# Minibinder design against a Bacteroidales DUF4255 protein

The target is a DUF4255 domain-containing protein from Bacteroidales.

Target sequence: MEEFNITEYVRKIQQSLKVTSGYEFCRISDPKAMEEVIQNSKRCDRFFALDDSQEGMIFQGDGGGWFEHRPVVIFLLGKLSKWPDMTGRERILNEMRSIYRKIVSRLIRDQEHVEALAYLADDSIPFDEIPGEFAGGTAGLFFTFTVDIPLNLEYNGADWQ

Starting binder sequence: SNRFTLKLTAFRYTLYAWASKEPTEEEQKELIREVFADVEEAPEVELPIRGSDGAYEAIGKIVRLLRDHPEALDRASAALDELRS

In silico complex, binder last:
């Protein structure tokens, strides 16, 4: 692979982090799609979702190179056995907060090993917690980071008529 | 910024949950007016009163308007806090 692929990178994180290796990985583009994935999954009660709805841009950096600015949003969600369940909710939130920190640790380390991640575009990786009511009894959080992916935009006349 | 992306995402998901409670047309209009109160040419966007598919389309329009009017984000965030309570 010659180009950095965010979906592949995030899927690899889900698969290789021991605690999330059993989570259901999904790509979602809106809250209804998220609700449907959660409601239709009968075998899995833990979800690792990548939001596909984010806008990006191509820009030229100070050194003249070209980059693709890509926001990334990841949801870490768990079903509750009943609703409301404040003890179960707290347990799931503690689980997801721990996972979030481990993923952030991986992102920081990968800045030295993955060229695209050398350019994390912001000095913060914020998170927020999802109200369970839209998904009918889930708890969890989502967080975001942004990468500036170096691009090769060399013109190739063979692509054109 | 990451904070803008986070708040926008929180807005989309909180608004979906609120729309699922079937707010009246007047409640929908009031939310739009409050969110875009500082925008000089306030948009005319109505959330559908019925049907989740219509709500998705309206939410998408509101999200695009927030991307075009980042000055509305603080009010949108405040409106979300009220909807979450």

All structures and changes in affinity described here are computed predictions, not measurements.

## 1. N2T/T9W

Both positions lie in binder helix 1. N2 hydrogen-bonds to target D122, S124 and T146, while T9 rests against target F75 and F142.

Predicted affinity is lower, so the starting design remains the template. T2 keeps a bond to D122 but loses those to S124 and T146. W9 reaches more of the target, including I28, D51 and V73, while binder Y13 loses target P31. The missing hydrogen bonds or crowding by the indole could each be responsible.

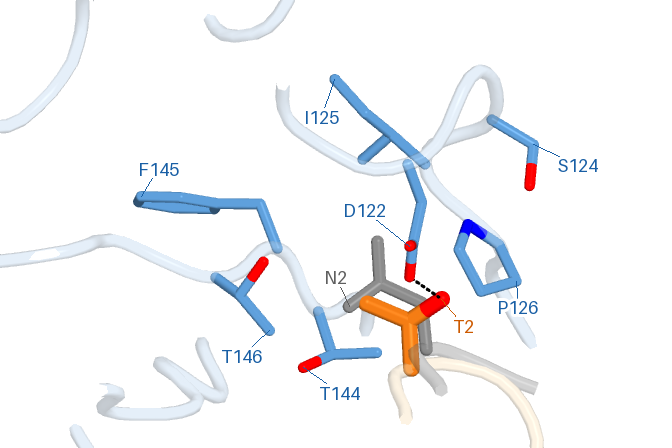
N2T near target D122, S124, P126 and T144–T146, with the old side chain gray, the new one orange and target residues blue. Each close-up shows one of several predicted models, with close polar atoms joined by dashes; a bond that most other predictions lack is treated as absent in the text.

## 2. Y56N

Y56, in binder helix 3, leans on target D30.

Predicted affinity increases sharply, and this variant becomes the template. N56 hydrogen-bonds to D30 and also touches target K32. A short amide probably suits this charged patch better than a bulky ring. Elsewhere, binder A10, R12 and A17 gain contacts with target F142, D30 and E133, respectively.

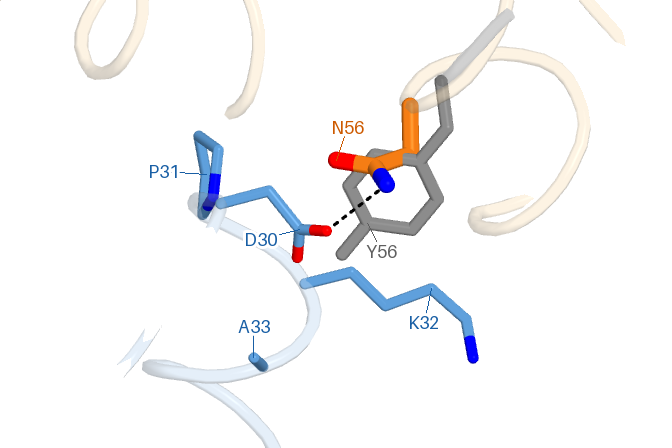
Y56N beside target D30, P31, K32 and A33.

## 3. P48M

P48 sits in a binder loop and has no consistent contact with the target.

Predicted affinity is much lower, and no reliable binding arrangement emerges. Proline restricts the backbone, so it may help shape the loop leading to binder D53, which pairs with target K32.

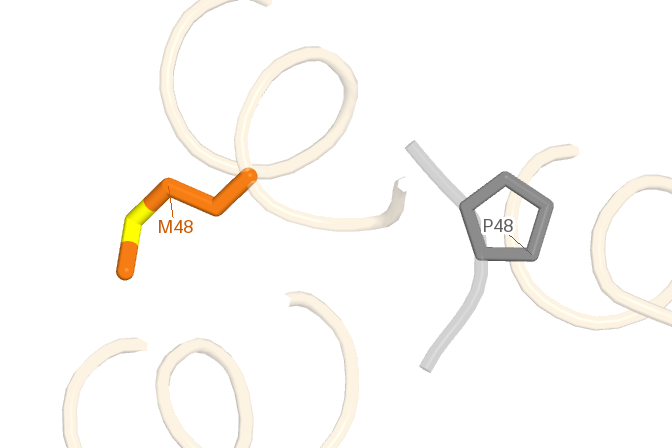
P48M overlaid on the template's pose, with no target residue close enough to draw.

## 4. L31A

L31, in binder helix 2, makes no lasting contact with the target.

The replacement lowers predicted affinity. A31 is also clear of the interface, so contacts offer no explanation. Shortening the leucine may weaken the binder's internal packing.

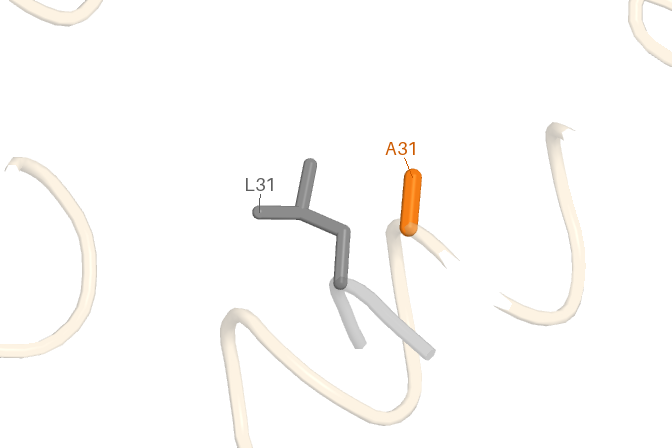
L31A, with no target residue close enough to draw.

## 5. R67H

R67, in binder helix 3, forms a salt bridge with target E55.

Predicted affinity decreases. H67 has no stable partner on the target. Histidine is shorter and mostly neutral, so it probably lacks both the reach and the charge to engage E55.

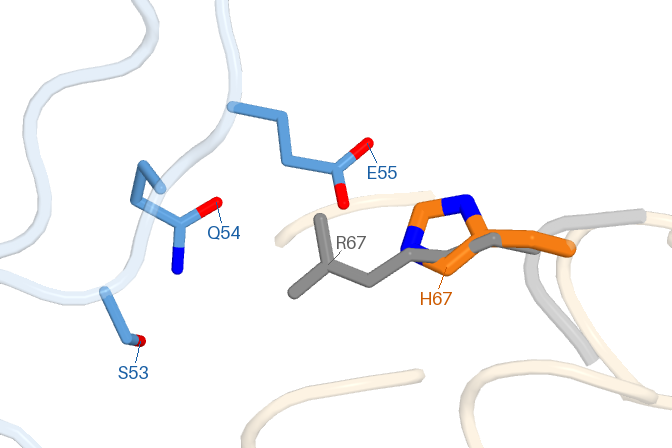
R67H near target S53, Q54 and E55.

## 6. A10Y

A10, in binder helix 1, sits against target F142.

This variant has far lower predicted affinity, and its position on the target is uncertain. A space that accommodates a methyl group may have no room for a phenol ring.

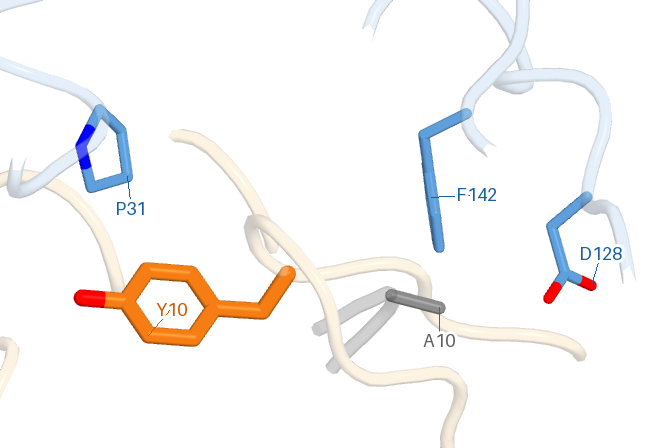
A10Y with target P31, D128 and F142.

## 7. Y16H

Y16, in binder helix 1, touches target P31, K32 and F134 and hydrogen-bonds to target E35.

Predicted affinity is lower. H16 touches only target D30 and P31, and neighboring binder R12 trades its packing on those residues for polar contacts with target S29 and D51. The smaller ring apparently cannot span P31 to E35 as tyrosine does.

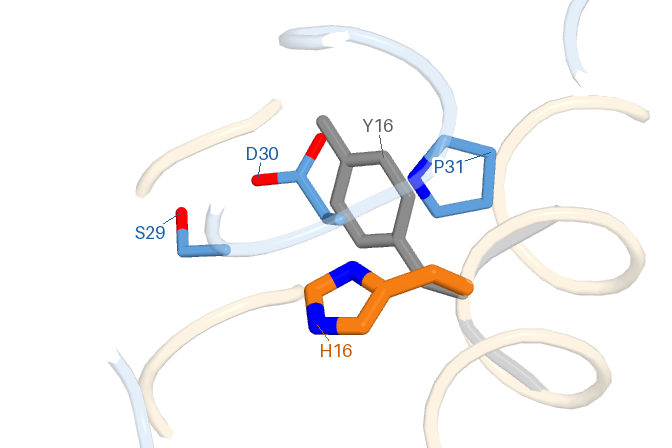
Y16H near target S29, D30 and P31, with the old binder overlaid on the new pose.

## 8. A10G/P48M

This variant removes the binder methyl group that touches target F142 and again replaces the loop proline, which has no regular target partner.

Predicted affinity decreases steeply, with no dependable model of the complex. P48M already does this alone, so the result says little about G10, although glycine generally destabilizes helices.

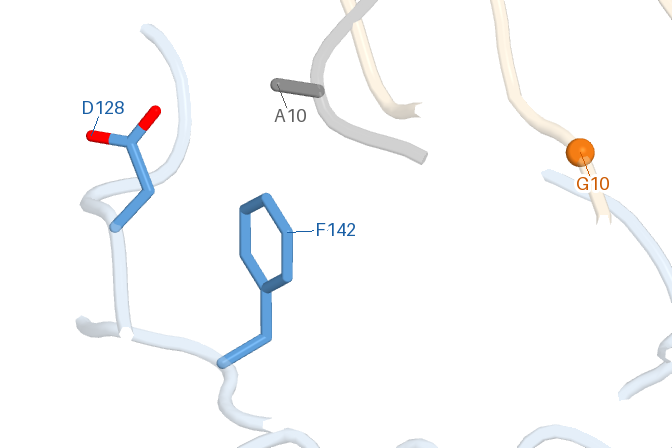
A10G near target D128 and F142, overlaid on the template's pose.

## 9. L6E/S52G

L6, in binder helix 1, nestles against target P126, F127, D128 and F142. Binder loop residue S52 only grazes target K32 and E35.

Predicted affinity is far lower, and the binder cannot be placed with confidence. A carboxylate on a largely nonpolar patch, next to acidic D128, is a plausible cause, but added loop flexibility from G52 may contribute.

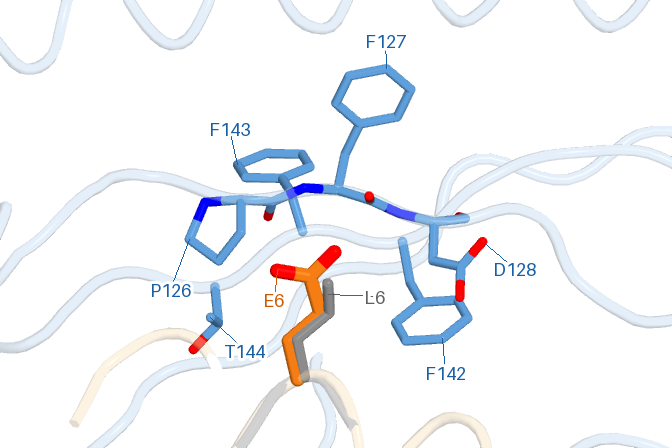
L6E with target P126–D128 and F142–T144, overlaid on the template's pose.

## 10. L6V

Binder L6 is now replaced alone, on the same patch of target P126, F127, D128 and F142.

Predicted affinity is essentially unchanged, and the template keeps leucine. V6 loses D128 but holds the three nonpolar partners, which suggests that they matter most here.

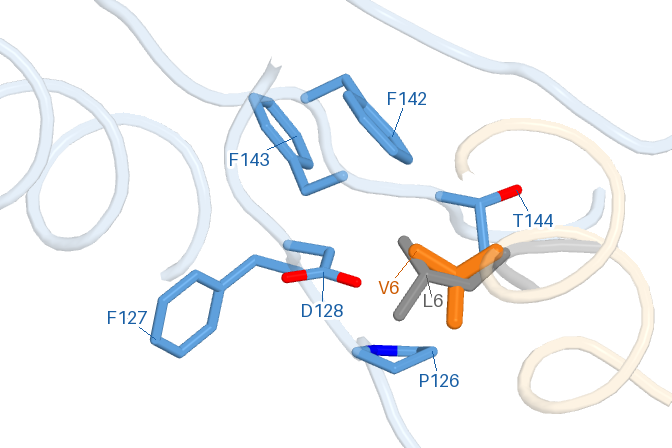
L6V with target P126–D128 and F142–T144.

## 11. Y13F/T14I

In binder helix 1, Y13 meets a hydrophobic cluster of target P31, M34, F75 and F134. T14 just brushes target P131.

The pair decreases predicted affinity. F13 keeps the same partners and I14 remains marginal, so their contacts do not account for the result. Binder R12 shifts from target D30 and P31 toward S29 and D51, but neither replacement can be singled out as the cause.

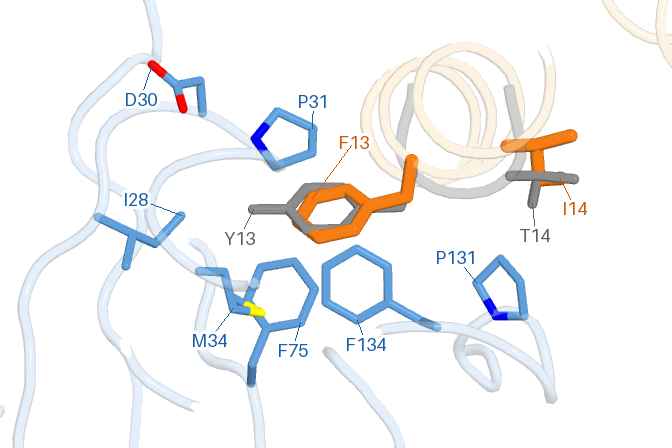
Y13F/T14I with target P31, M34, F75, P131 and F134.

## 12. D53P

Binder loop residue D53 forms a salt bridge with target K32.

Predicted affinity is lower with proline, which makes no persistent target contact. Losing the charge pair is the simplest explanation, though proline may also reshape the loop.

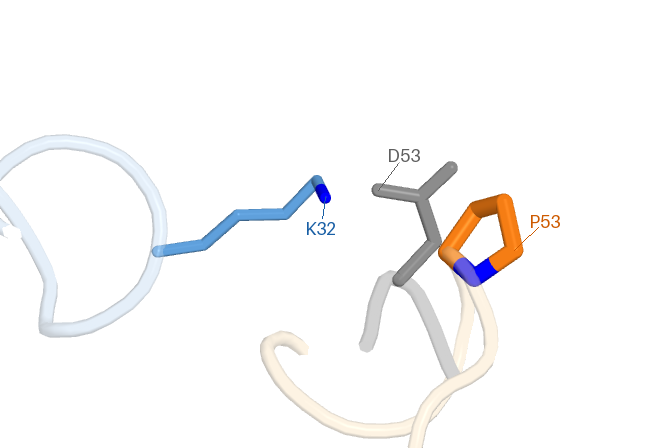
D53P beside target K32.

## 13. A10H

Binder A10, which touches target F142, is exchanged for histidine.

A large decrease in predicted affinity follows, and the binder shifts on the target. H10 touches target P126, F127 and F142 and hydrogen-bonds to T144. Binder N2 loses target S124, P126 and T144 and turns to target H69. Together with A10Y, this suggests that a ring here dislodges helix 1, whatever contacts it gains.

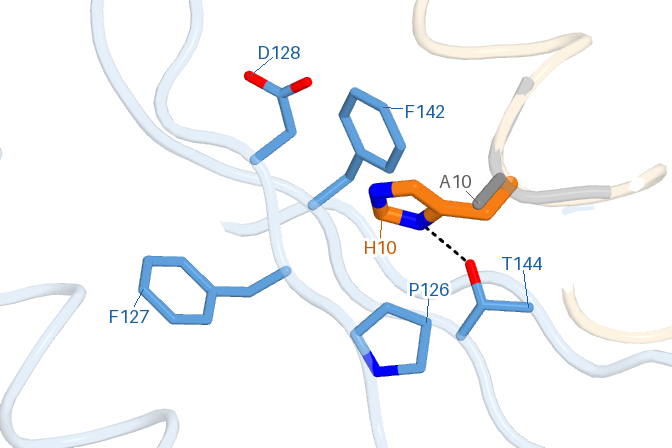
A10H with target P126–D128, F142 and T144, the old binder overlaid on the new pose.

## 14. Y13L/A17I

Binder Y13 contacts target P31, M34, F75 and F134. One helical turn along, A17 touches target E133 and F134.

Predicted affinity stays about level, and the template is retained. L13 gives up M34 but adds target I130, P131 and F142, while I17 also reaches P131. An aromatic ring at position 13 thus seems dispensable in this pairing, although one replacement may be offsetting the other.

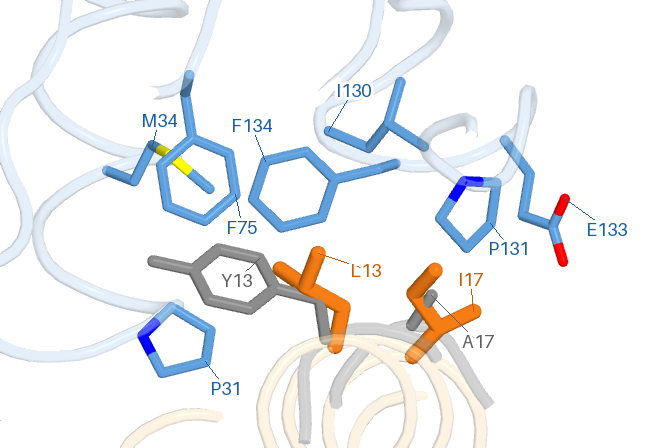
Y13L/A17I with target P31, M34, F75, I130, P131, E133 and F134.

## 15. Y13W/N56R

Binder Y13 occupies the hydrophobic cluster around target F75, and binder N56 hydrogen-bonds to target D30 while touching K32.

Predicted affinity decreases substantially. W13 keeps the cluster and adds target A135. R56 forms a salt bridge with D30 but loses K32, and binder R12 no longer lies against D30 and P31. Like the original tyrosine, arginine may be too large for position 56, though the bulk of W13 could equally be responsible.

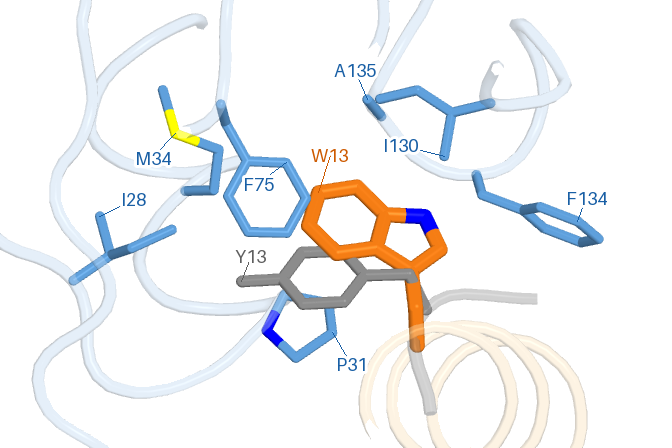
Y13W with target P31, M34, F75, F134 and A135.

## 16. L6I/Y13E

Both nonpolar contact points change: binder L6 by target P126, F127 and F142, and binder Y13 by target P31, M34, F75 and F134.

Predicted affinity is much lower, and no convincing pose remains. Since valine is tolerated at position 6, burying the charge of E13 is the likelier cause, although isoleucine is not tested alone.

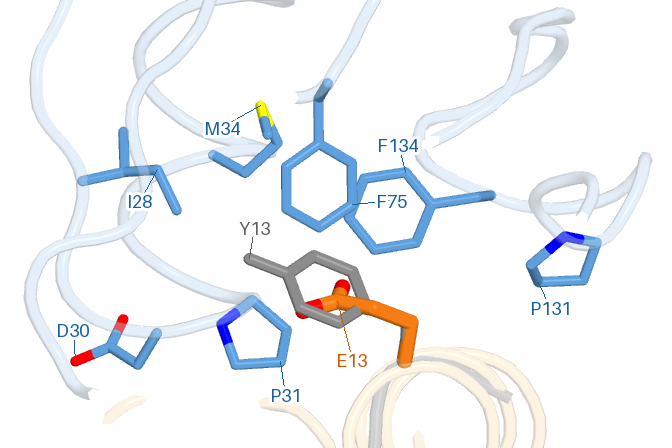
Y13E with target P31, M34, F75 and F134, overlaid on the template's pose.

## 17. F4Q/A79R

Neither F4, in binder helix 1, nor A79, in helix 4, has a sustained contact with the target.

Predicted affinity is higher, and both replacements enter the template. Q4 and R79 also stay off the interface. However, binder R84 regains the salt bridge to target D128 seen in the starting design and touches P131, and binder L6 reaches target T144 again. Binder Y16 and A17 lose target F134 and E133, respectively. The effect is probably indirect, perhaps through the seating of the helices, and cannot be assigned to either replacement.

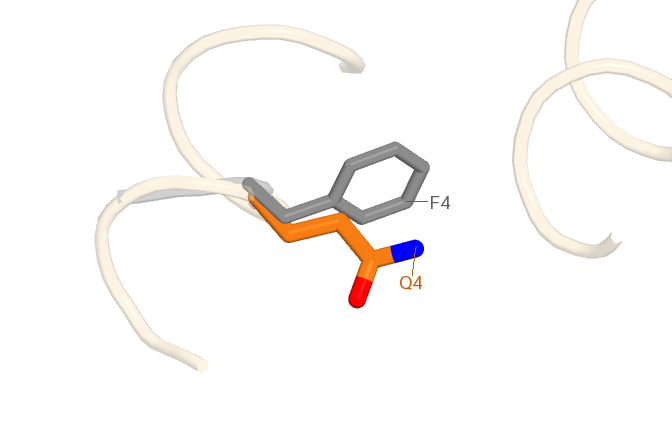
F4Q, with no target residue close enough to draw.

## 18. R3H/R84Q

Binder R3, in helix 1, rests on target P126. Binder R84, in helix 4, pairs with target D128 and touches P131.

Predicted affinity decreases, so both arginines stay. H3 keeps P126 and adds a hydrogen bond to target S124, while Q84 keeps P131 but loses the salt bridge. That missing charge pair is the more evident explanation, though the replacements are not separated.

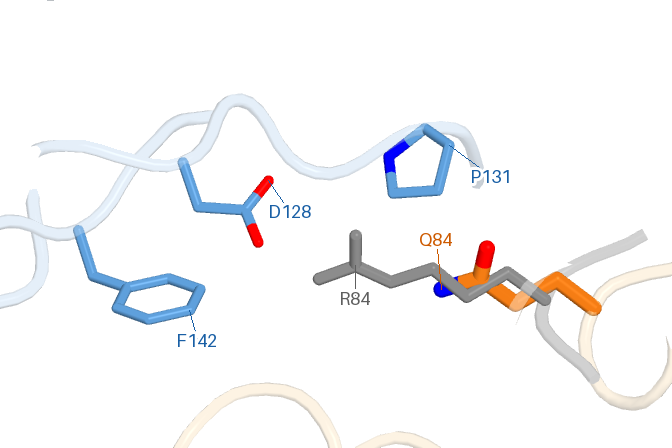
R84Q with target D128, P131 and F142.

## The resulting design

The best design is the starting binder with F4Q/Y56N/A79R. Its predicted affinity is far higher than at the start, and its interface is modelled with confidence.

Final binder sequence: SNRQTLKLTAFRYTLYAWASKEPTEEEQKELIREVFADVEEAPEVELPIRGSDGANEAIGKIVRLLRDHPEALDRASARLDELRS

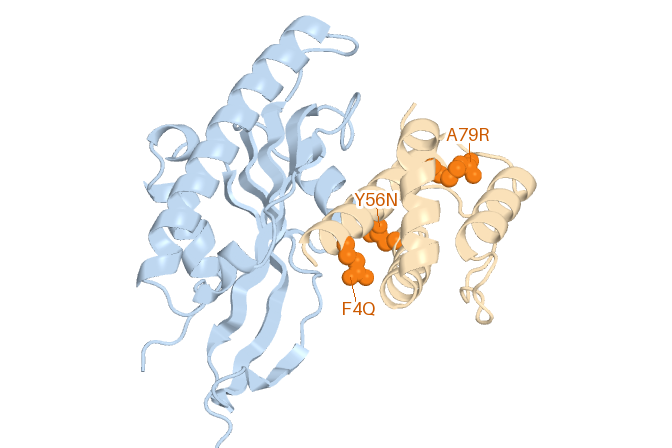
The final complex, with the target pale blue, the binder pale orange and side chains that differ from the start as orange spheres.

## What the predictions favor

Binder helix 1 carries most of the interface. The predictions favor a nonpolar residue at position 6, leucine or valine, against target P126, F127 and F142. Position 13 suits a hydrophobic side chain against target P31, M34, F75 and F134: tyrosine, or leucine when paired with I17. Between them, binder T9 lies against target F75 and F142, and position 10 fares best as alanine.

Polar contacts surround this core. Binder N2 hydrogen-bonds to target D123, S124 and T146, R12 to target S53, and Y16 to target E35. The clearest gain in predicted affinity comes from the compact amide of binder N56 beside target D30 and K32. The predictions also favor keeping the salt bridges from binder D53 to target K32, binder R67 to target E55 and, less certainly, binder R84 to target D128.

Avoid rings at binder position 10. Acidic residues at 6 or 13 and bulky ones at 9 or 56 also look unfavorable, though much of that evidence comes from paired replacements. Keep binder P48 and L31, and carry Q4 and R79 together, since residues away from the interface can still change predicted affinity.